User: The target is UPF0342 protein GX968_05355 from Tissierellia.

Target sequence: MNNVYDLAHQLARAIKDSDEYKSFMERKDALEENERNKEMVEDFQEQILQLQIDYMSGKDIDEEEIEKIGKLEEVLTLNPIINSYFQAELRFSQMIQDINGIIGEAIDIE

Starting minibinder: SSEAEELIEEIKALLRKIPPDNPSLQRQFRIFVRLFAQLREAEREGDPEAEEEAIEQLRALKEELEEIIKQSQ

A model of the two together, with the target as the first chain:
């Protein structure tokens, strides 16, 4: 019978062997080959994170700012390298969220 | 539409219930920002097919947020 740490290592290997992980890493490498594309994506991600931090700190959502940032994403995805990266990132993050949900539901600490 | 506005307010409230350090929050917040922008553009352009698509995706987002909150309780 495998102990919990052996199973965790098996899960980590399965994640790294997944199409989701491989596609995400491949698209990340392609994105980072162009410094301007990398910088635009990083700037977008920083804007999203700042908006999230502001909202979680108790500020009301500025709908005009949300719309501006969402429109920025739309414009960025006109670049096929950036679009492929965003699609791969969303697929991979969905898989990780699903795994965390399985573990969280099973443990049900709260 | 009034359904869209109610849905947006419900999603905002659900987002505040997720712990700030939960990695699912970052993903879901980004999806909300994208869908909100798509809805507003569809409304501005008078594109009812795009509007209904955005609303459908916002409904799916609401259900996913409810599931995340349920799993964290």

All structures and binding effects here are computed predictions, not laboratory measurements.

As a first step, would the R30Q/A37Y variant bind less well than the starting design?

Reply: No, it is predicted to bind better and becomes the incumbent, the design that further replacements build on. Both sites lie in binder helix 2. Q30 gives up salt bridges to target E73 and E89 and rests against F44 and I48. Binder A37 reaches only target G70, whereas tyrosine also covers E67, K71 and E74, hydrogen bonding to E74. That broader coverage may explain the gain, though neither replacement is tested alone.

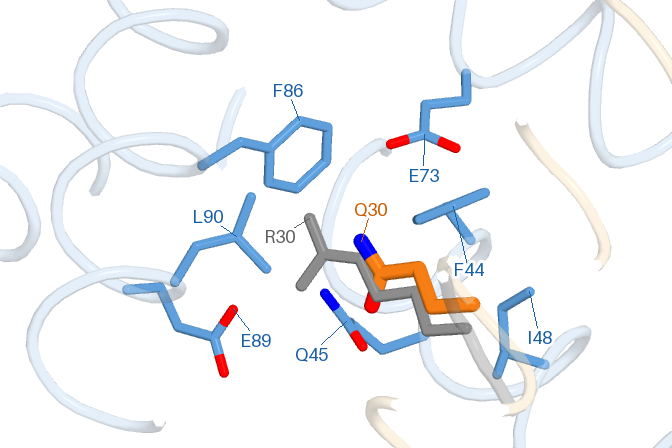
R30Q near target F44, I48, E73 and E89, with the old side chain gray, the new one orange and target residues blue. Dashes in these pictures mark polar contacts in a single prediction; the description keeps to bonds found in a majority of the models.

User: Is V33M/E41R worse at binding than the incumbent?

Reply: Yes, far worse in the prediction. Binder V33 sits among target I48, I66 and I69, and methionine also reaches L51. Further along helix 2, R41 turns a repulsion with target E74 into a salt bridge. Both look favorable, so the contacts don't explain the loss, though methionine may crowd its site.

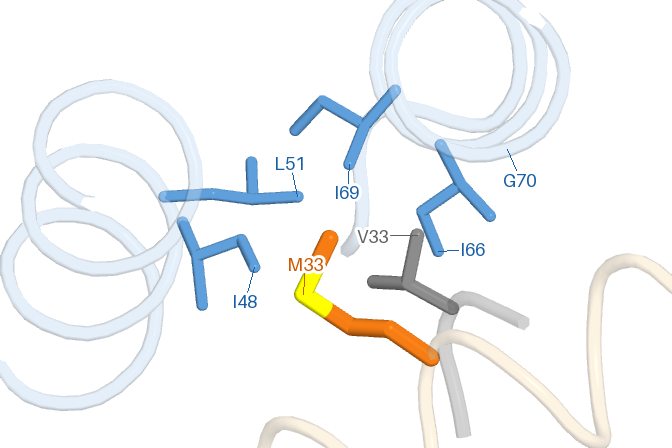
V33M among target I48, L51, I66 and I69.

User: Would R27N/F29H bind any differently from the incumbent?

Reply: No, predicted binding is essentially unchanged, and the incumbent stays. In helix 2, N27 hydrogen bonds to target E89 and S93, where arginine only grazes the surface. Binder H29 keeps phenylalanine's contacts with target L51, Q52 and Y55 but loses M56. Gains and losses may cancel.

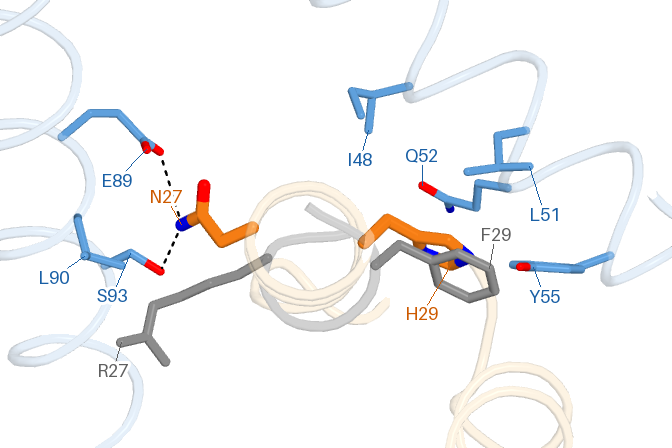
R27N/F29H with target L51, Q52, Y55, E89 and S93.

User: Is Y37L/E41K harmful or helpful to the complex?

Reply: It is predicted to be very harmful. Binder L37 lies against target I66, I69 and G70, giving up tyrosine's reach to E67, K71 and E74, while binder K41 finds no lasting partner. Losing the ring and its hydrogen bond is a plausible cause.

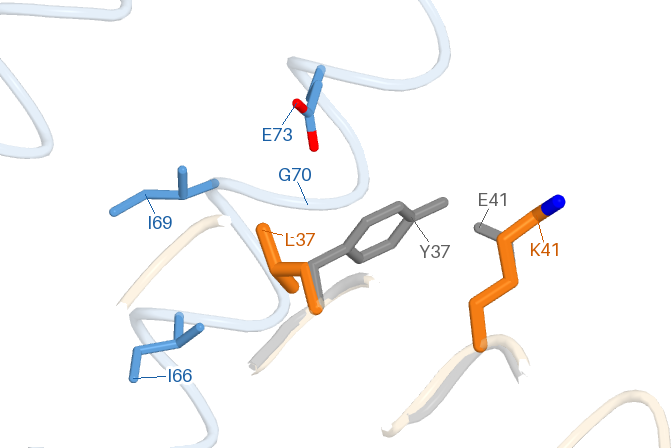
Y37L/E41K near target I66, I69 and G70, with the old binder overlaid on the new pose.

User: Would F29M/Q30R bind less well than the incumbent?

Reply: No, it is expected to bind about as well, and is not kept. Binder M29 retains target L51, Q52 and Y55 but not M56. Binder R30 regains salt bridges to target E73 and E89 and adds F86 and L90. Extra contacts need not bring a net gain.

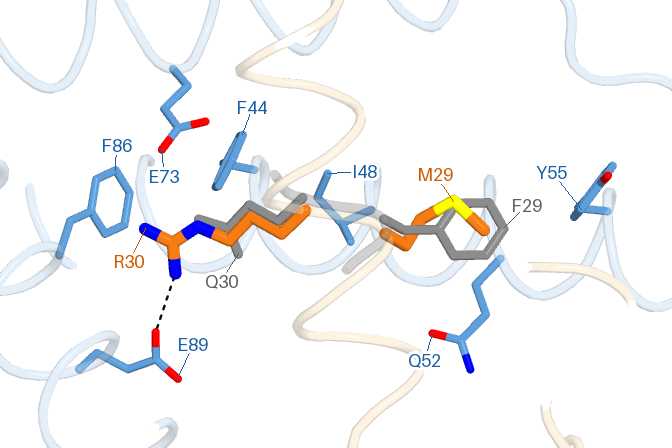
F29M/Q30R with target Q52, Y55, E73, F86 and E89.

User: Is R16E/P23Q worse at binding?

Reply: Yes, it is modelled as far worse. In helix 1, R16 hydrogen bonds to the target backbone at Y55 and K59. Glutamate cannot donate those bonds and merely touches Y55. Binder loop position 23 hardly meets the target either way, so the lost arginine is the likelier cause.

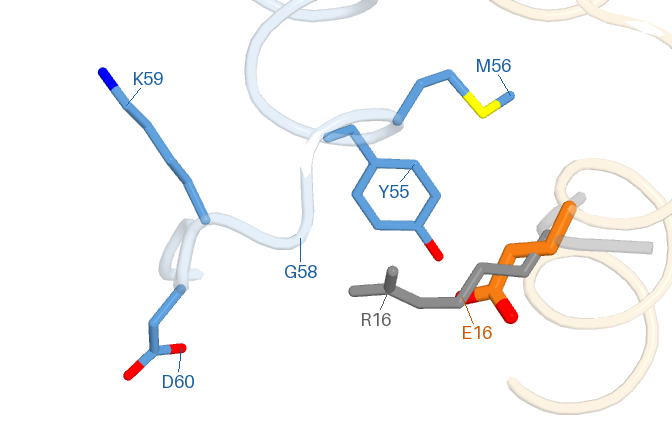
R16E beside target Y55, G58 and K59.

User: Would I18E/F36R change the binding?

Reply: Yes, predicted binding is weaker. In helix 2, F36 lies across target E63, I66 and E67. Arginine forms a salt bridge with E63 and keeps I66 but loses E67. Binder loop position 18 only brushes target M56 in both forms, suggesting that the missing ring matters more.

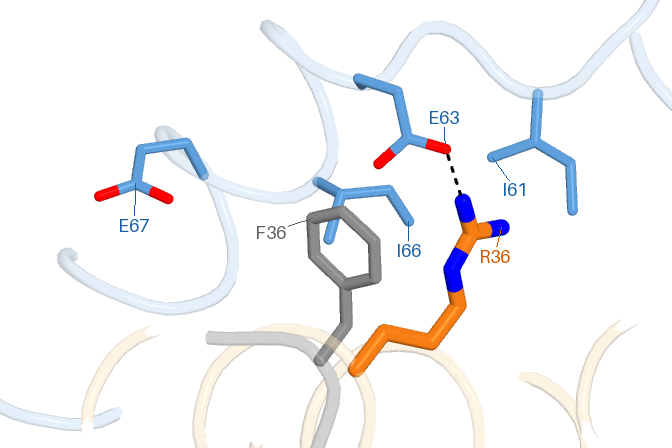
F36R against target E63, I66 and E67.

User: Does K12V/R44N harm or help the complex?

Reply: It does large predicted harm. In helix 1, V12 keeps target I61 and adds packing against Y55 but loses lysine's salt bridge to E63. In helix 2, N44 loses the bridge to target E67. Removing both positive charges beside this acidic patch may be too costly.

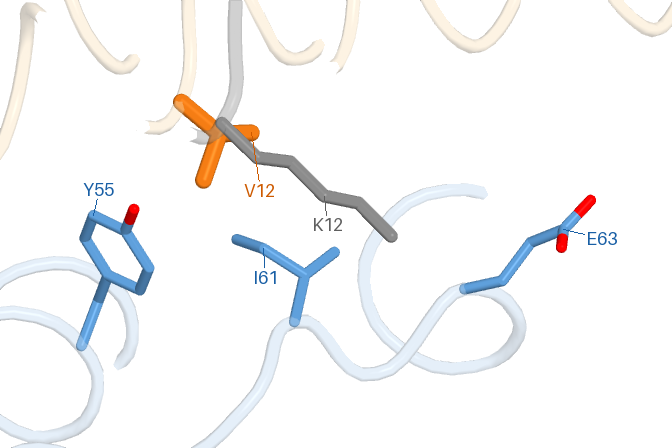
K12V near target Y55, I61 and E63.

User: Would K12L/S24Q bind less well than the incumbent?

Reply: No, it is predicted to bind better and becomes the new incumbent. Binder L12 also loses the bridge to target E63 while nestling against Y55 and I61. In helix 2, Q24 trades serine's hydrogen bond to target Q97 for one to S93, still touching Q97. Either could supply the gain. The lysine's bridge appears dispensable, so the previous loss may instead reflect R44N or valine's shape.

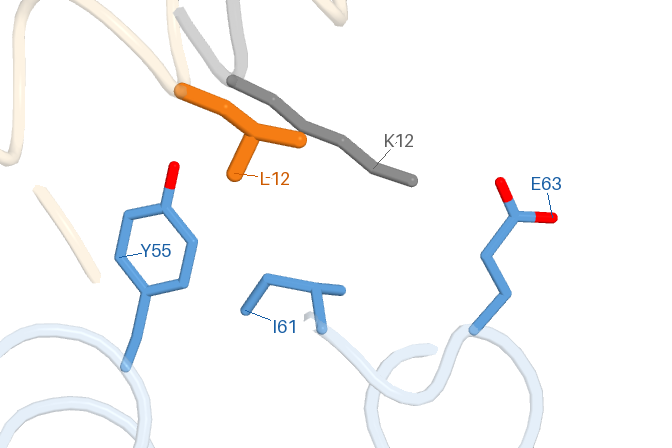
K12L near target Y55, I61 and E63.

User: Is Q30R/Q71N worse at binding than this incumbent?

Reply: Yes, it is computed to be worse. Binder R30 exchanges a hydrogen bond to target E73 for salt bridges to E73 and E89. In helix 3, N71 touches target G104 instead of G101. Q30R was part of a neutral pair earlier, which tentatively points to the shorter N71.

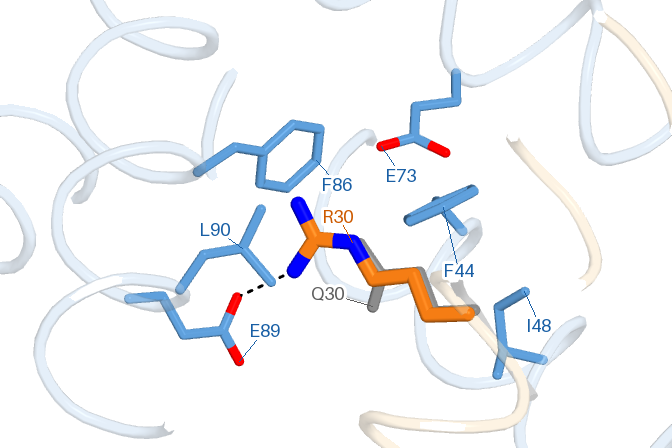
Q30R with target F44, I48, E73 and E89.

User: Would P20Q/V33L bind any differently?

Reply: Yes, much more weakly in the prediction. Binder loop position 20 stays marginal to the interface, while L33 gains target L51 and loses I69. A larger residue at 33 again accompanies a large loss, suggesting a valine-sized site, though removing proline could also loosen the loop.

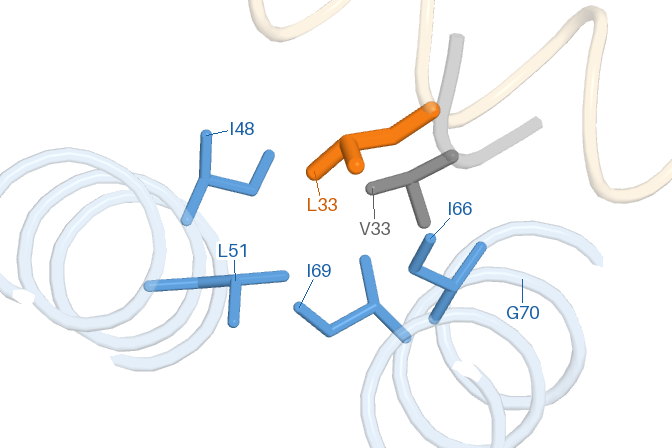
V33L among target I48, L51, I66 and I69.

User: Is L12A/R40P harmful or helpful?

Reply: Very harmful, as modelled. Binder A12 keeps its backbone hydrogen bond to target Y55 but loses leucine's packing on Y55 and I61. Binder P40 loses the salt bridge to target E63 and contact with E67, and proline probably distorts helix 2 as well.

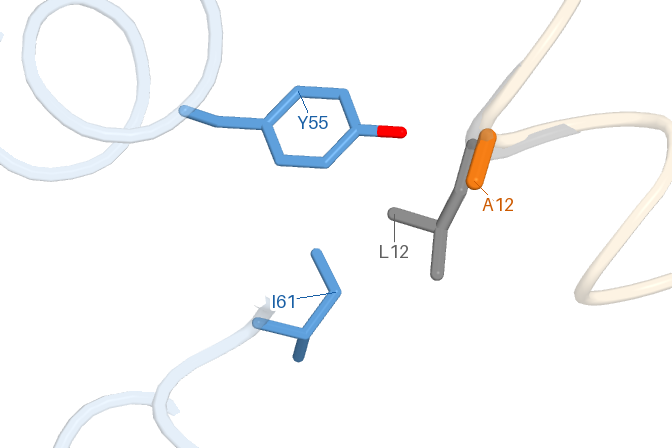
L12A beside target Y55 and I61.

User: Would R16M/E64R bind less well than the incumbent?

Reply: Yes, it is expected to bind less well. Binder M16 lies against target Y55 and M56 but cannot replace arginine's hydrogen bonds to the backbone of Y55, G58 and K59. Position 64 in binder helix 3 scarcely engages either way, so those bonds likely account for the loss.

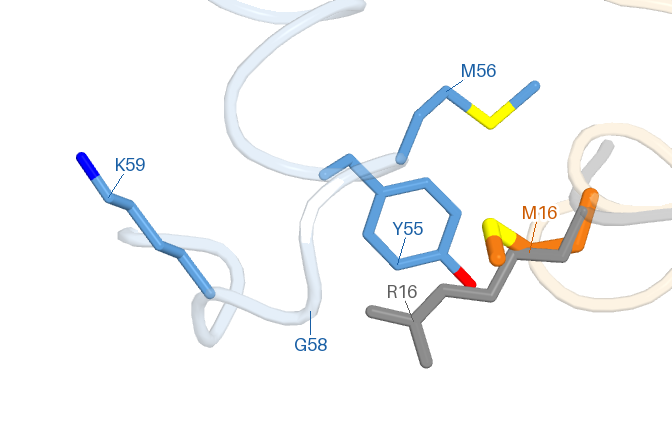
R16M with target Y55, M56, G58 and K59.

User: Is L25S/R27A worse at binding?

Reply: Yes, the prediction is worse. In helix 2, S25 swaps leucine's packing against target Q52 and M56 for a hydrogen bond to Q52. Binder A27 loses the salt bridge to target E89 and hydrogen bond to S93 that arginine makes in this incumbent. Either shortening could be responsible.

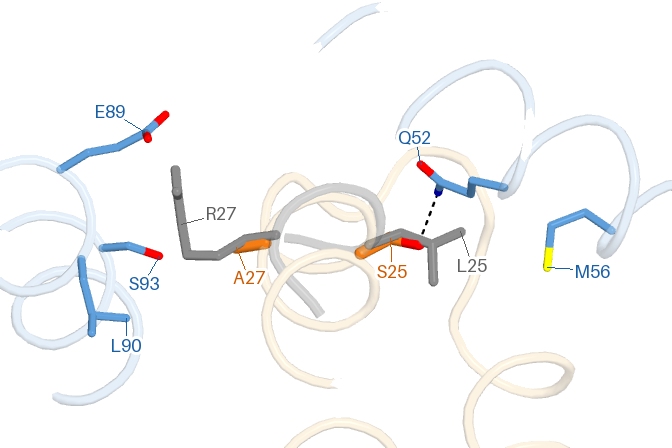
L25S/R27A with target Q52, M56, E89 and S93.

User: Would Q24D/R27M change the binding?

Reply: No, it is predicted to be about the same, so the incumbent stays. Both binder positions lose their hydrogen bonds to target S93, but D24 still touches target Q97. Binder M27 gives up the salt bridge and lies along target E89, L90 and S93. Packing may substitute for polar bonds here.

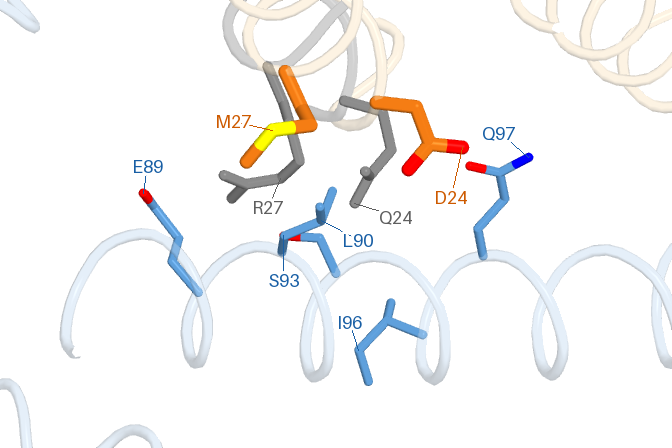
Q24D/R27M with target E89, L90, S93 and Q97.

User: Is R16W/R40K harmful or helpful to the complex?

Reply: Harmful, by prediction. Binder W16 contacts target Y55 and M56 without arginine's bonds to the backbone. Binder K40 still touches target E67 but loses the bridge to E63, suggesting that positive charge alone doesn't reproduce arginine's reach.

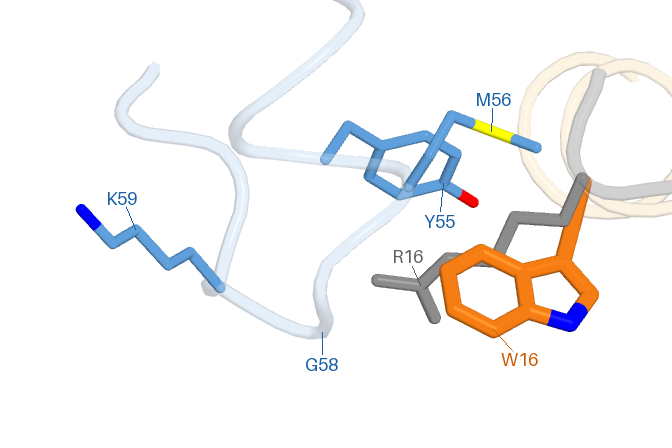
R16W with target Y55, M56, G58 and K59.

User: Would R16A/Y37R bind less well?

Reply: Yes, it is predicted to bind far less well. Binder A16 retains only contact with target Y55. Binder R37 replaces the ring's packing on target E67 and E74 with salt bridges and still meets G70 and K71. Those bridges apparently cannot offset the lost ring and backbone bonds together.

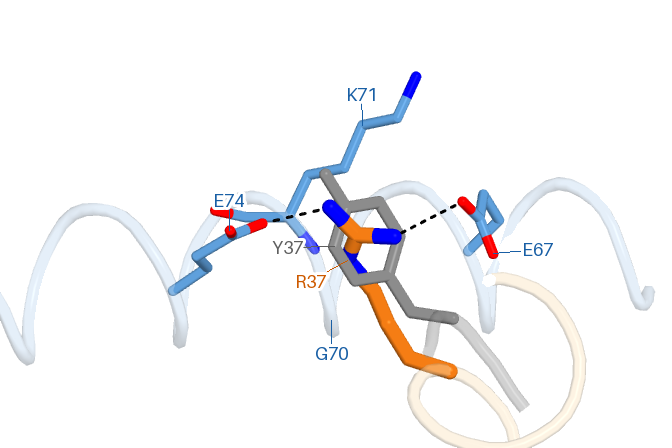
Y37R against target E67, G70, K71 and E74.

User: Is L25Y/R40L worse at binding than the incumbent?

Reply: Yes, far worse as modelled, and the binder sits differently. Its Y25 leaves target Q52 and M56 and just grazes L78, while its L40 meets target K68 instead of E63 and E67. Added bulk or lost charge could drive the shift.

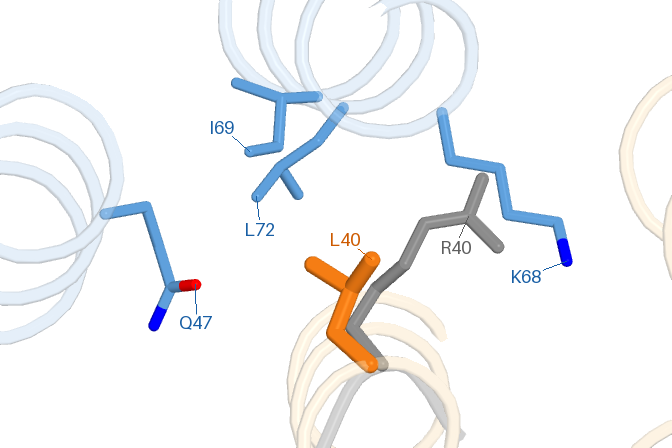
R40L near target Q47, K68, I69 and L72, with the old binder overlaid on the new pose.

User: Which design is best overall?

Reply: The one carrying K12L/S24Q/R30Q/A37Y, which is predicted to bind far better than the start, with a confidently modelled interface.

Its sequence: SSEAEELIEEILALLRKIPPDNPQLQRQFQIFVRLFYQLREAEREGDPEAEEEAIEQLRALKEELEEIIKQSQ

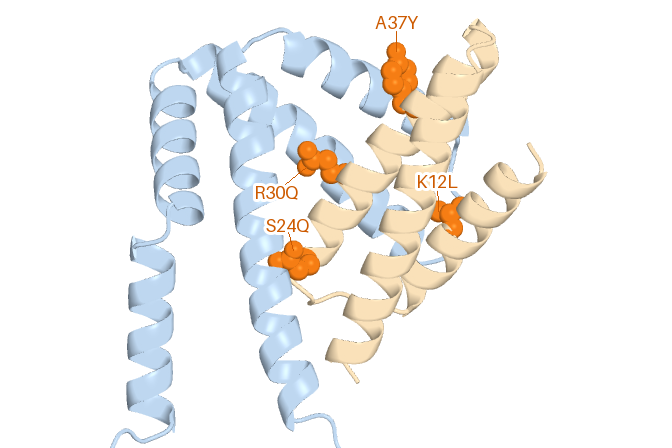
The whole final complex, with the target pale blue, the binder pale orange and side chains that differ from the start as orange spheres.

User: What does this target want from a binder?

Reply: The predictions favor an interface carried by binder helix 2 and supported by helix 1, though paired replacements make each position's role an inference.

On helix 2, they favor leucine at 25 against target Q52 and M56, compact valine at 33 among target I48, I66 and I69, and aromatic rings at 36 and 37 along the target's E63 to E74 stretch. Binder arginines 40 and 44 pair with target E63 and E67. On helix 1, they favor leucine at 12 against target Y55 and I61, and arginine at 16 to bond with the target backbone at Y55, G58 and K59. Binder positions 24, 27, 29 and 30 appear more tolerant, with glutamine, arginine, phenylalanine and glutamine in the best design.

The predictions argue against replacing binder R16 or R40, enlarging V33, removing the rings at 36 or 37, or making 12 or 25 much smaller. New salt bridges at 36, 37 or 41 do not rescue the variants that carry them.